Scientist: Which surface of the bacterial protein-export chaperone SecB does this 63-residue minibinder cover?

The target sequence is MADDNNSNGATNPTLSILAQYTKDLSFENPGAPRSLQARDKAPTININVNVNANPLSDTDFDVVLSLNAEAKDGDKTVFHTELVYGGVFRVAGFPQEHMLPVLFIECPRMLFPFARQIIADVTRNGGFPPLMIDPIDFTQMFAQRVAEEQARAKVQAVPN

The starting binder is SELELKGIASYIKYKIDQGIDLQGIRGGQMALYYILNNFDISEDLKEFARSLLKELDELEANQ

Here is the predicted structure of the unmutated complex.
């Protein structure tokens, strides 16, 4: 048989990380040292997550995971940290309909353990217990992003 | 768009066929519930999404 076209396809898709990097990292603890004192009530932690993907070539993409974590006591910021963490991913052999799911689900899933540890380290070095961000469901997050984009496009199509 | 939502559903099916673990089962269930509840989508996609949910529920139950 000169050509193999079975139910698994002729070529298995591959996803490789070619490079990983911190693009930006910041940490603010403006109330130190008083901010480090024991509290009766734990600060409220707000976490924001965003994913972007930029093509570098036909097969290579710069995928960026952005994490913002803010600890607040009422309206007062206890600490704030921002991480912009990226990787270059080579994406080969996927059907076109799977390209966006790969970039917005699989790629950030691979970056997240590293980003999570960076945030834990920076908060610990800031004098706080390490902030261990819970696992993120990137499948659900991408579905939600599509929903929000669709809703926004519908509003923009209505004249003022 | 519905094309993007079909892509998500198609990718979930791909992961099922590859051998999905418990975390992937639960992630797929949450995404499919979200798609069914938050979008005005064709009946074809609704049927596909419900079929995938049934598959995932059966896989979870057999663990």
């Amino acid at each position: 048989m000169a050509d193999d076209n079975n139910s698994n396809g002729a070529t298995n898709p591959t996803l490789s990380i070619l490079a990983q990097y911190t693009k930006d990292l910041s940490f603010e603890n403006p109330g130190a040292p008083r901010s480090l004192q024991a509290r009766d009530k734990a600060p409220t932690i707000n976490i924001n997550v965003n994913v972007n993907a930029n093509p570098l070539s036909d097969t290579d993409f710069d995928v960026v995971l952005s994490l913002n974590a803010e600890a607040k006591d009422g309206d007062k910021t206890v600490f704030h940290t921002e991480l912009v963490y990226g990787g270059v991913f080579r994406v080969a052999g996927f059907p076109q309909e799977h390209m966006l799911p790969v970039l917005f689900i699989e790629c950030p899933r691979m970056l997240f353990p590293f980003a999570r540890q960076i945030i834990a380290d920076v908060t610990r070095n800031g004098g706080f217990p390490p902030l261990m961000i819970d696992p993120i469901d990137f499948t659900q997050m991408f579905a939600q992003r599509v929903a929000e984009e669709q809703a926004r496009a519908k509003v923009q199509a209505v004249p003022n | 768009s519905e094309l993007e939502l079909k892509g998500i559903a198609s990718y979930i099916k791909y992961k099922i066929d590859q051998g999905i673990d418990l975390q992937g089962i639960r992630g797929g269930q949450m995404a499919l519930y979200y798609i069914l509840n938050n979008f005005d989508i064709s009946e074809d996609l609704k049927e596909f999404a419900r079929s995938l949910l049934k598959e995932l529920d059966e896989l979870e139950a057999n663990q």

Colleague: Mainly two helical stretches of the target, one around His98 to Glu106 and the other around Thr139 to Gln150. The binder's first helix touches both, while its second helix and the following loop lie along the latter. All structures and effects on binding here are computed, with no experimental test behind them.

Scientist: What does Asn38Val do in that binder loop?

Colleague: Asn38 has no stable contact with the target. The mutant outperforms the start in silico by a wide margin and becomes the best design so far. Val38 packs against target Ala147 and Gln150, and binder Glu2 and Tyr34 gain hydrogen bonds. A compact nonpolar side chain probably suits the surface around that alanine.

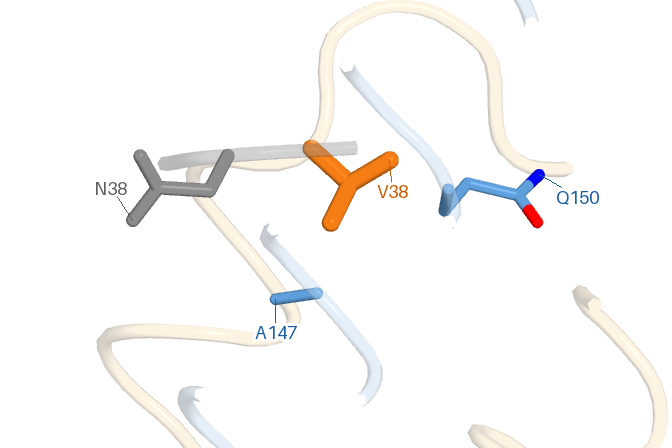
Asn38Val, with the old binder overlaid on the new pose, shows the old side chain in gray, the new in orange, and target Ala147 and Gln150 in blue. These views use one predicted model apiece and draw its polar contacts as dashes; only those that persist from model to model count as bonds in the text.

Scientist: With Val38 kept, what about Ser1Asp at the binder's tip?

Colleague: Ser1 hydrogen-bonds through its backbone to target Gln150. This mutant underperforms the best design so far. Asp1 keeps that bond, but binder Glu2 and Val38 lose their contacts with Gln150, so the larger, charged residue may disturb its neighbors.

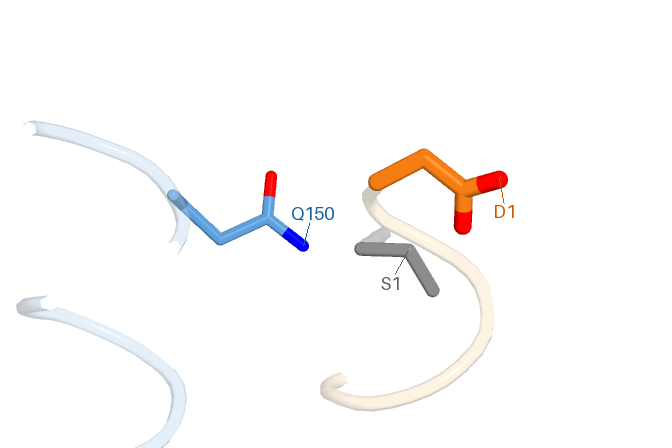
Ser1Asp is shown beside target Gln150.

Scientist: And Leu5Phe, in the first helix?

Colleague: Leu5 rests against target Val146, Ala147 and Gln150. Phenylalanine underperforms in silico. It touches the same residues, but binder Val38 loses target Ala147 and binder Glu2 loses its backbone bond, suggesting that the ring crowds an occupied patch.

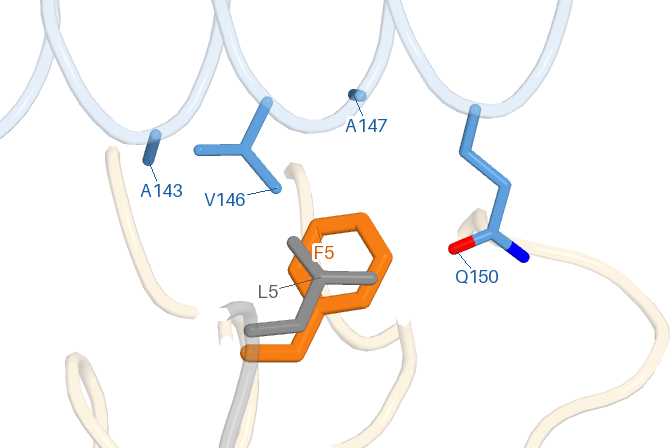
Leu5Phe is shown with target Ala143, Val146, Ala147 and Gln150.

Scientist: How does Ser10Tyr fare, farther along that helix?

Colleague: Ser10 hydrogen-bonds to target Glu97 and His98. The mutant underperforms severely, and no reliable bound arrangement is predicted. Tyrosine is probably too large to put its hydroxyl where serine's sits.

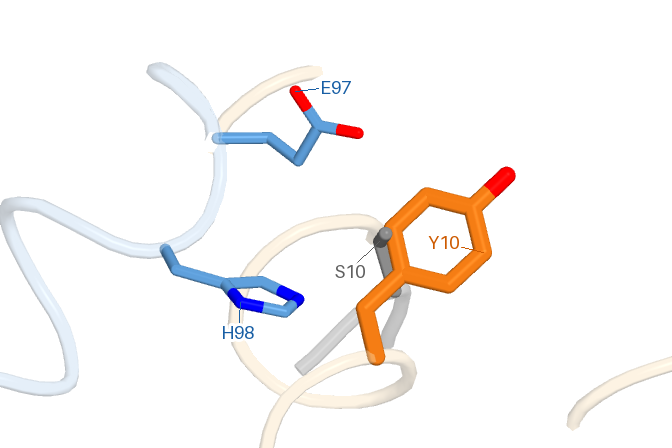
Ser10Tyr appears beside target Glu97 and His98.

Scientist: Does removing a binder charge with Glu2Gln matter?

Colleague: Glu2 makes a backbone hydrogen bond to target Gln150. The mutant comes out about level, so Glu2 stays. Gln2 makes the same bond, which plausibly has little need of a side-chain charge.

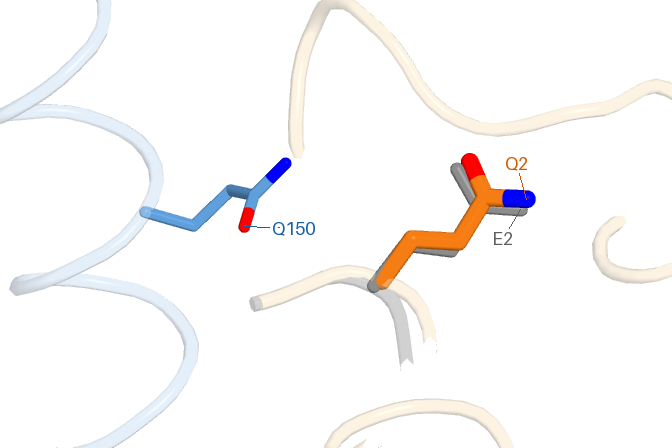
Glu2Gln is drawn with target Gln150.

Scientist: What happens with Ser1Phe?

Colleague: Ser1's contact is its backbone bond to target Gln150. In silico, this substitution underperforms by a large margin. There is no trustworthy pose to inspect, though, as with aspartate, a larger side chain may fit poorly here.

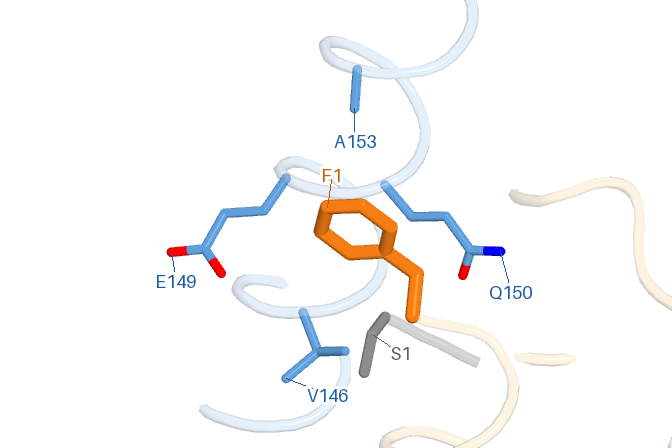
Ser1Phe is shown near target Val146, Glu149, Gln150 and Ala153.

Scientist: And Glu4Pro, early in the first helix?

Colleague: Glu4 lies against target Leu100, close to the like charge of target Glu149. The mutant underperforms. Proline only grazes target Val146 and Gln150, and binder Glu2 and Val38 lose hold of Gln150. Lost packing and a constrained backbone may outweigh any relief from repulsion.

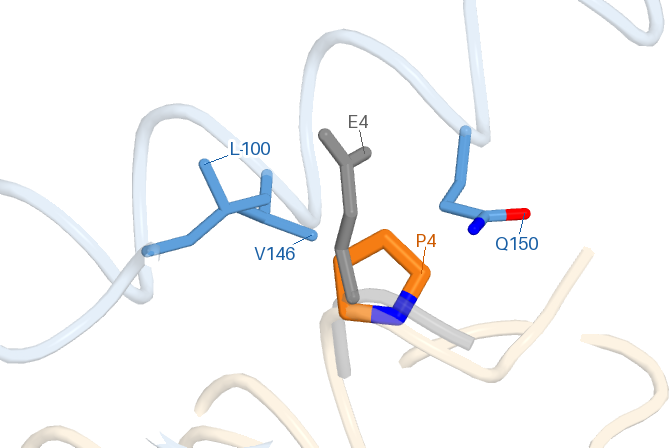
Glu4Pro appears with target Leu100, Val146 and Gln150.

Scientist: In the second helix, what does Gln23Asn change?

Colleague: Gln23 just brushes target Asp137. The predicted result is essentially unchanged, and Gln23 is retained. The shorter amide makes equally faint contact, so this position seems peripheral.

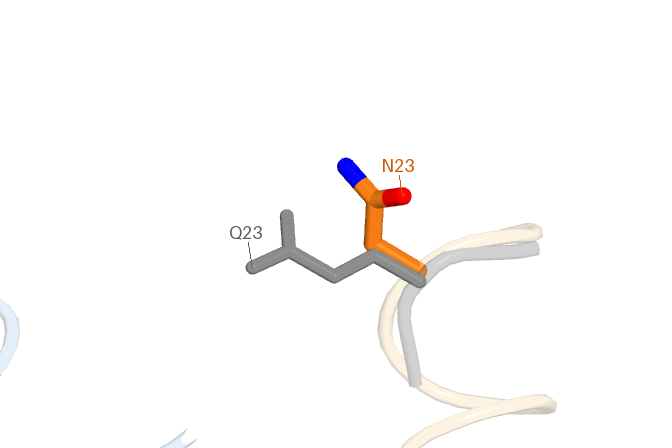
Gln23Asn is shown with no target residue near enough to draw.

Scientist: What about Gly27Arg, a turn along?

Colleague: Gly27 lightly touches target Asp137, Thr139 and Gln140. Arginine underperforms heavily in silico, leaving no dependable model of the complex. Although it could in principle pair with the aspartate, there is probably too little room for it.

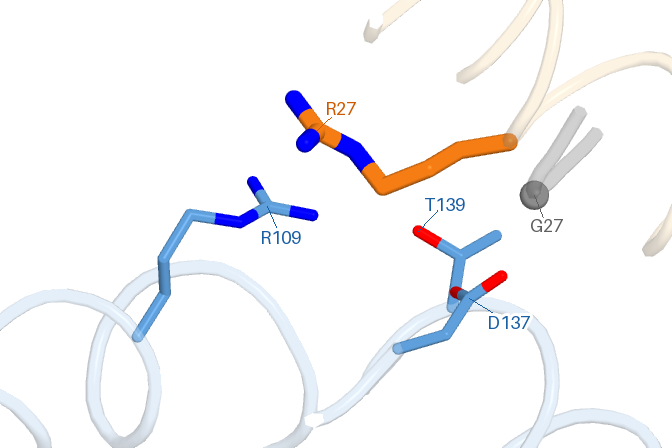
Gly27Arg is drawn with target Arg109, Asp137 and Thr139.

Scientist: How about Gly7Tyr, in the first helix?

Colleague: Gly7 has only glancing contact with target Glu97, His98 and Pro101. The mutant underperforms the best design so far. Tyr7 packs against Glu97 and Pro101, but binder Ser10 loses its hydrogen bonds to Glu97 and His98. The added packing apparently fails to repay that loss.

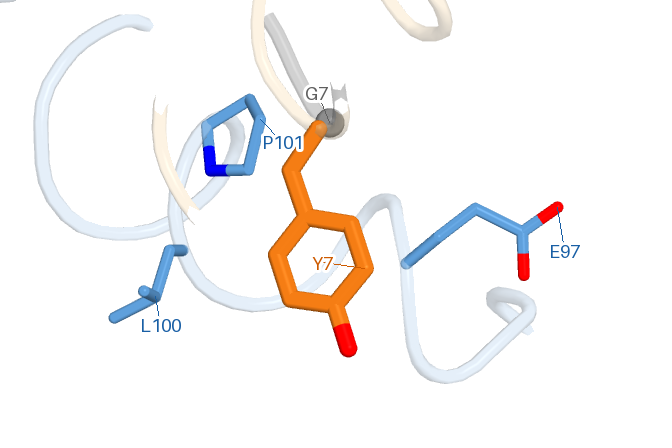
Gly7Tyr is shown beside target Glu97, Leu100 and Pro101.

Scientist: What comes of Tyr14Glu in the same helix?

Colleague: Tyr14 leans on target His98. With glutamate, the design underperforms in silico. Glu14 still touches His98, while binder Tyr11 loses that histidine and picks up target Ile105. An aromatic ring may support this cluster better than a flexible acid.

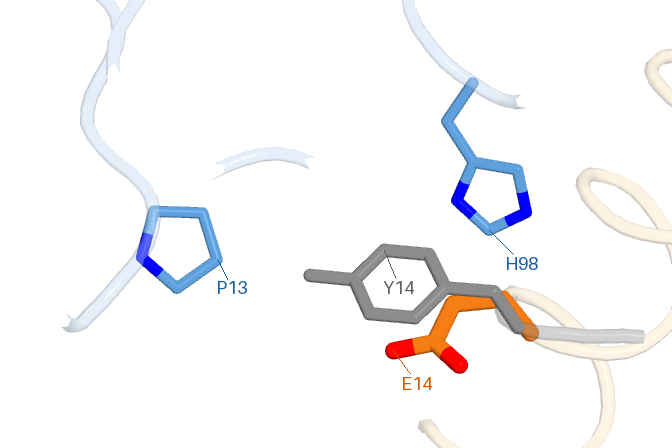
Tyr14Glu appears with target Pro13 and His98.

Scientist: And Met30Asn, in the second helix?

Colleague: Met30 packs against target Gln140. This mutant outperforms in silico and becomes the best design so far, carrying Val38 and Asn30. Asparagine keeps the packing and adds a hydrogen bond to target Asp137, so a short amide may suit this polar patch better.

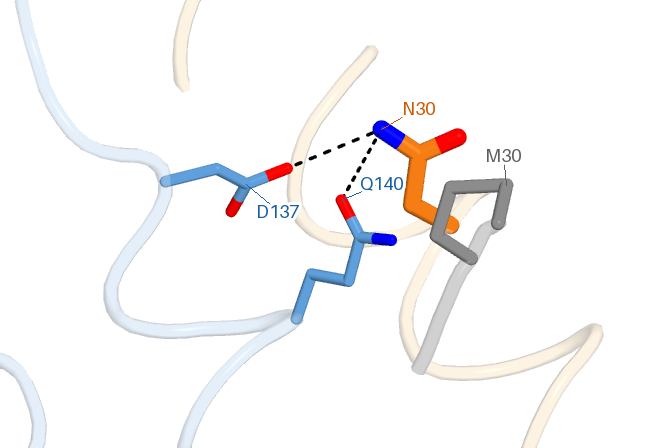
Met30Asn is shown with target Asp137 and Gln140.

Scientist: On that background, what does Ser10Asn do?

Colleague: Ser10 still hydrogen-bonds to target Glu97 and His98. The substitution underperforms sharply. Asn10 merely rests against Glu97, binder Tyr11 loses target Val102, and binder Asp40 loses its backbone bond to target Lys154. Taken with tyrosine, this suggests that the site needs serine's small size and bonding geometry.

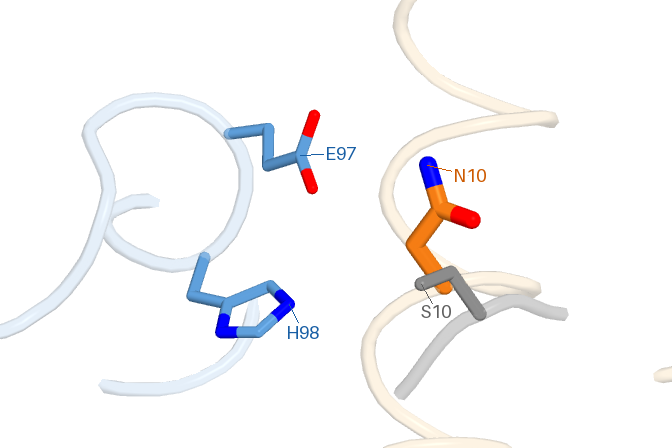
Ser10Asn is drawn beside target Glu97 and His98.

Scientist: What about Ile41Tyr, in the loop after the second helix?

Colleague: Ile41 scarcely reaches target Gln150. In silico, the mutant underperforms. Tyr41 makes fuller contact with Gln150, but the backbone bond from binder Asp40 to target Lys154 disappears, perhaps because the ring shifts the loop.

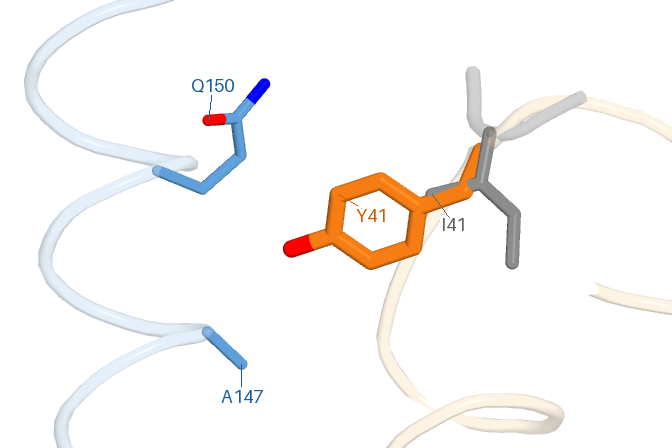
Ile41Tyr appears near target Ala147 and Gln150.

Scientist: How does Ala31Ile do in the second helix?

Colleague: Ala31 sits against target Thr139. Isoleucine greatly underperforms, and the binder cannot be placed with confidence. The helices likely approach closely enough to admit a methyl group but exclude a bulky, branched one.

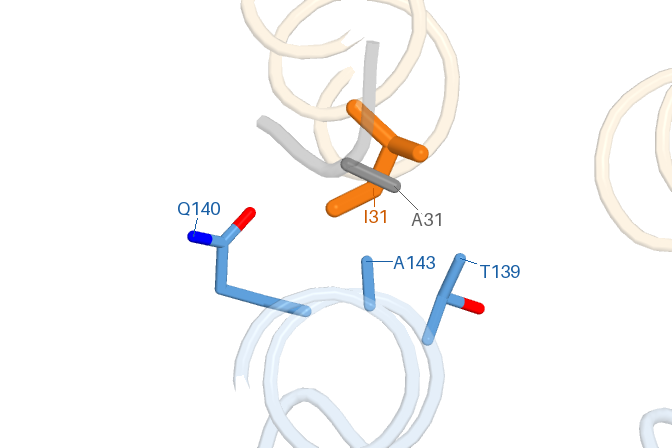
Ala31Ile is shown with target Thr139, Gln140 and Ala143.

Scientist: And nearby Gly28Ser?

Colleague: Binder Gly28 skims target Thr139. The mutant roughly ties the best design so far and is not carried forward. Ser28 also skims Thr139, while binder Leu5 gains contact with target Gln150 and binder Asn30 loses its bond to target Asp137. Those changes may offset each other, or that bond may matter little by itself.

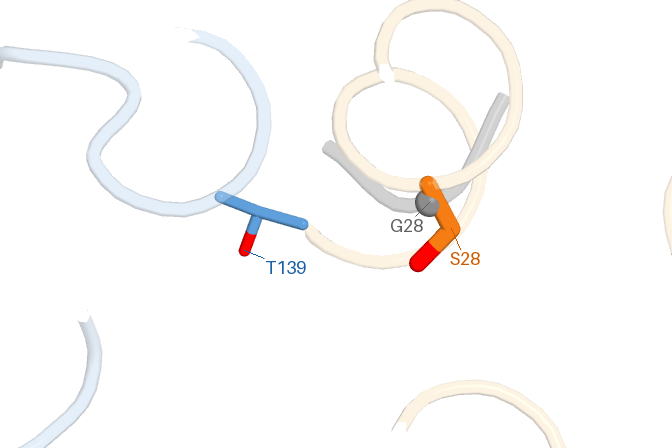
Gly28Ser is drawn beside target Thr139.

Scientist: What does Tyr11Leu do in the first helix?

Colleague: Tyr11 packs against target His98, Pro101, Val102 and Glu106, and hydrogen-bonds to that glutamate. The mutant underperforms drastically in silico, with no credible bound pose. Leucine lacks both the broad ring and the hydroxyl, and this substitution cannot separate their contributions.

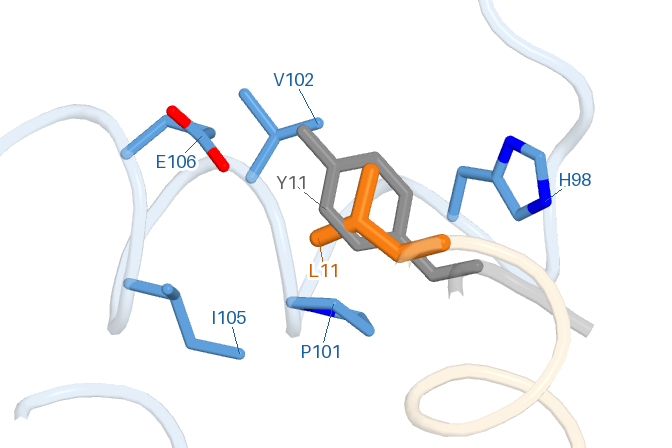
Tyr11Leu appears with target His98, Pro101, Val102, Ile105 and Glu106.

Scientist: What about Ser1His at the binder's tip?

Colleague: In the current design, Ser1 only brushes target Val146 and Gln150. Histidine underperforms. It packs against Gln150, so the contacts don't explain the result, though aspartate and phenylalanine also point to a preference for something small.

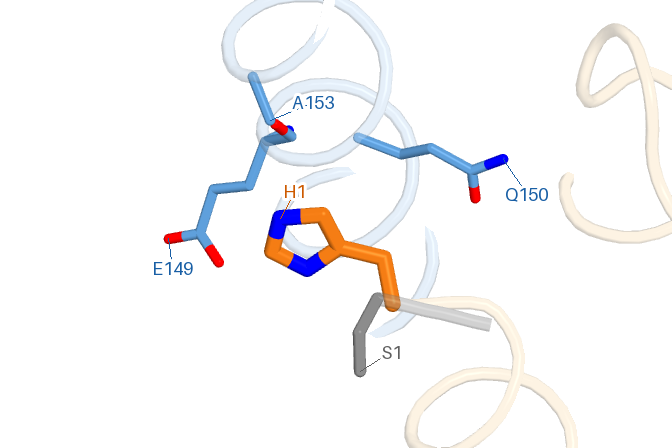
Ser1His is shown near target Glu149, Gln150 and Ala153.

Scientist: And Tyr34Thr, in the second helix?

Colleague: Tyr34 lies against target Gln140 and Gln144, hydrogen-bonding to the latter. Threonine outperforms it in silico and is kept. Thr34 hydrogen-bonds to Gln140 and packs against target Ala143 and Gln144, while binder Ala31 gains a backbone bond to Gln140. The smaller side chain may let the helices settle together more snugly.

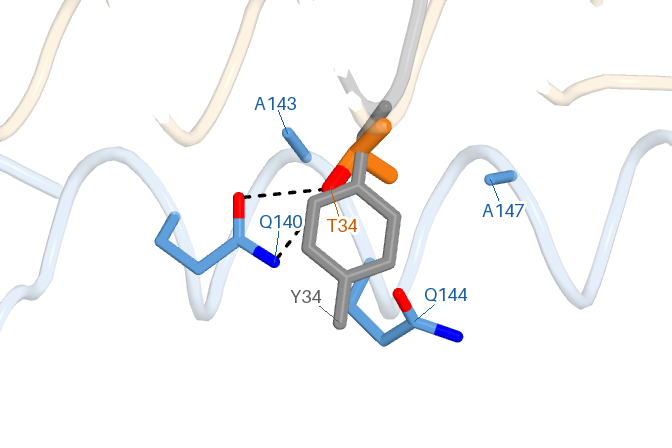
Tyr34Thr is drawn with target Gln140, Ala143, Gln144 and Ala147.

Scientist: Which design is best overall?

Colleague: The one combining Asn38Val, Met30Asn and Tyr34Thr. It far outperforms the start in silico, and its interface is predicted with confidence.

Its sequence is SELELKGIASYIKYKIDQGIDLQGIRGGQNALYTILNVFDISEDLKEFARSLLKELDELEANQ

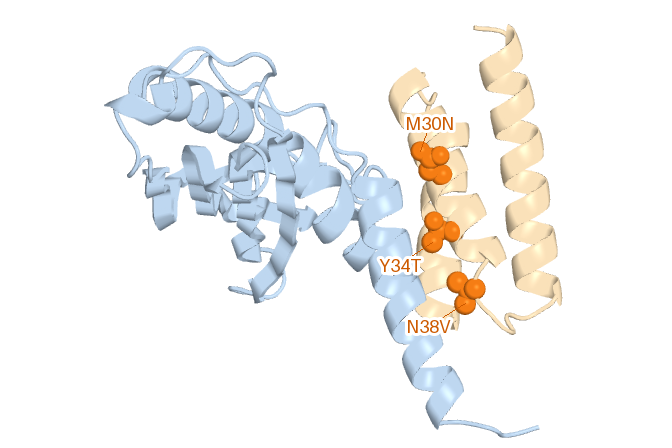
The whole final complex shows the target in pale blue and the binder in pale orange, with side chains that differ from the start as orange spheres.

Scientist: So what does this target want from a binder?

Colleague: On the binder's first helix, the predictions favor a small hydroxyl at Ser10 for target Glu97 and His98, an aromatic Tyr14 beside His98, and Tyr11 reaching across target Pro101 and Val102 to bond with Glu106. Binder Leu5 and Ile8 supply nonpolar packing around target Val146, and binder Lys15 and Asp40 form salt bridges with target Glu106 and Lys154, although no mutant probes Ile8, Lys15 or Asp40.

On the second helix and loop, they favor short polar side chains at 30 and 34, facing the target's Asp137, Gln140 and Gln144, and a compact hydrophobic one at 38 against target Ala147. They disfavor added bulk at binder positions 1, 7, 10, 27 and 31, aromatic rings at 5 and 41, and proline at 4. Conservative substitutions at 2, 23 and 28 make little difference. Above all, the predictions favor side chains that fit the available space without costing their neighbors hydrogen bonds.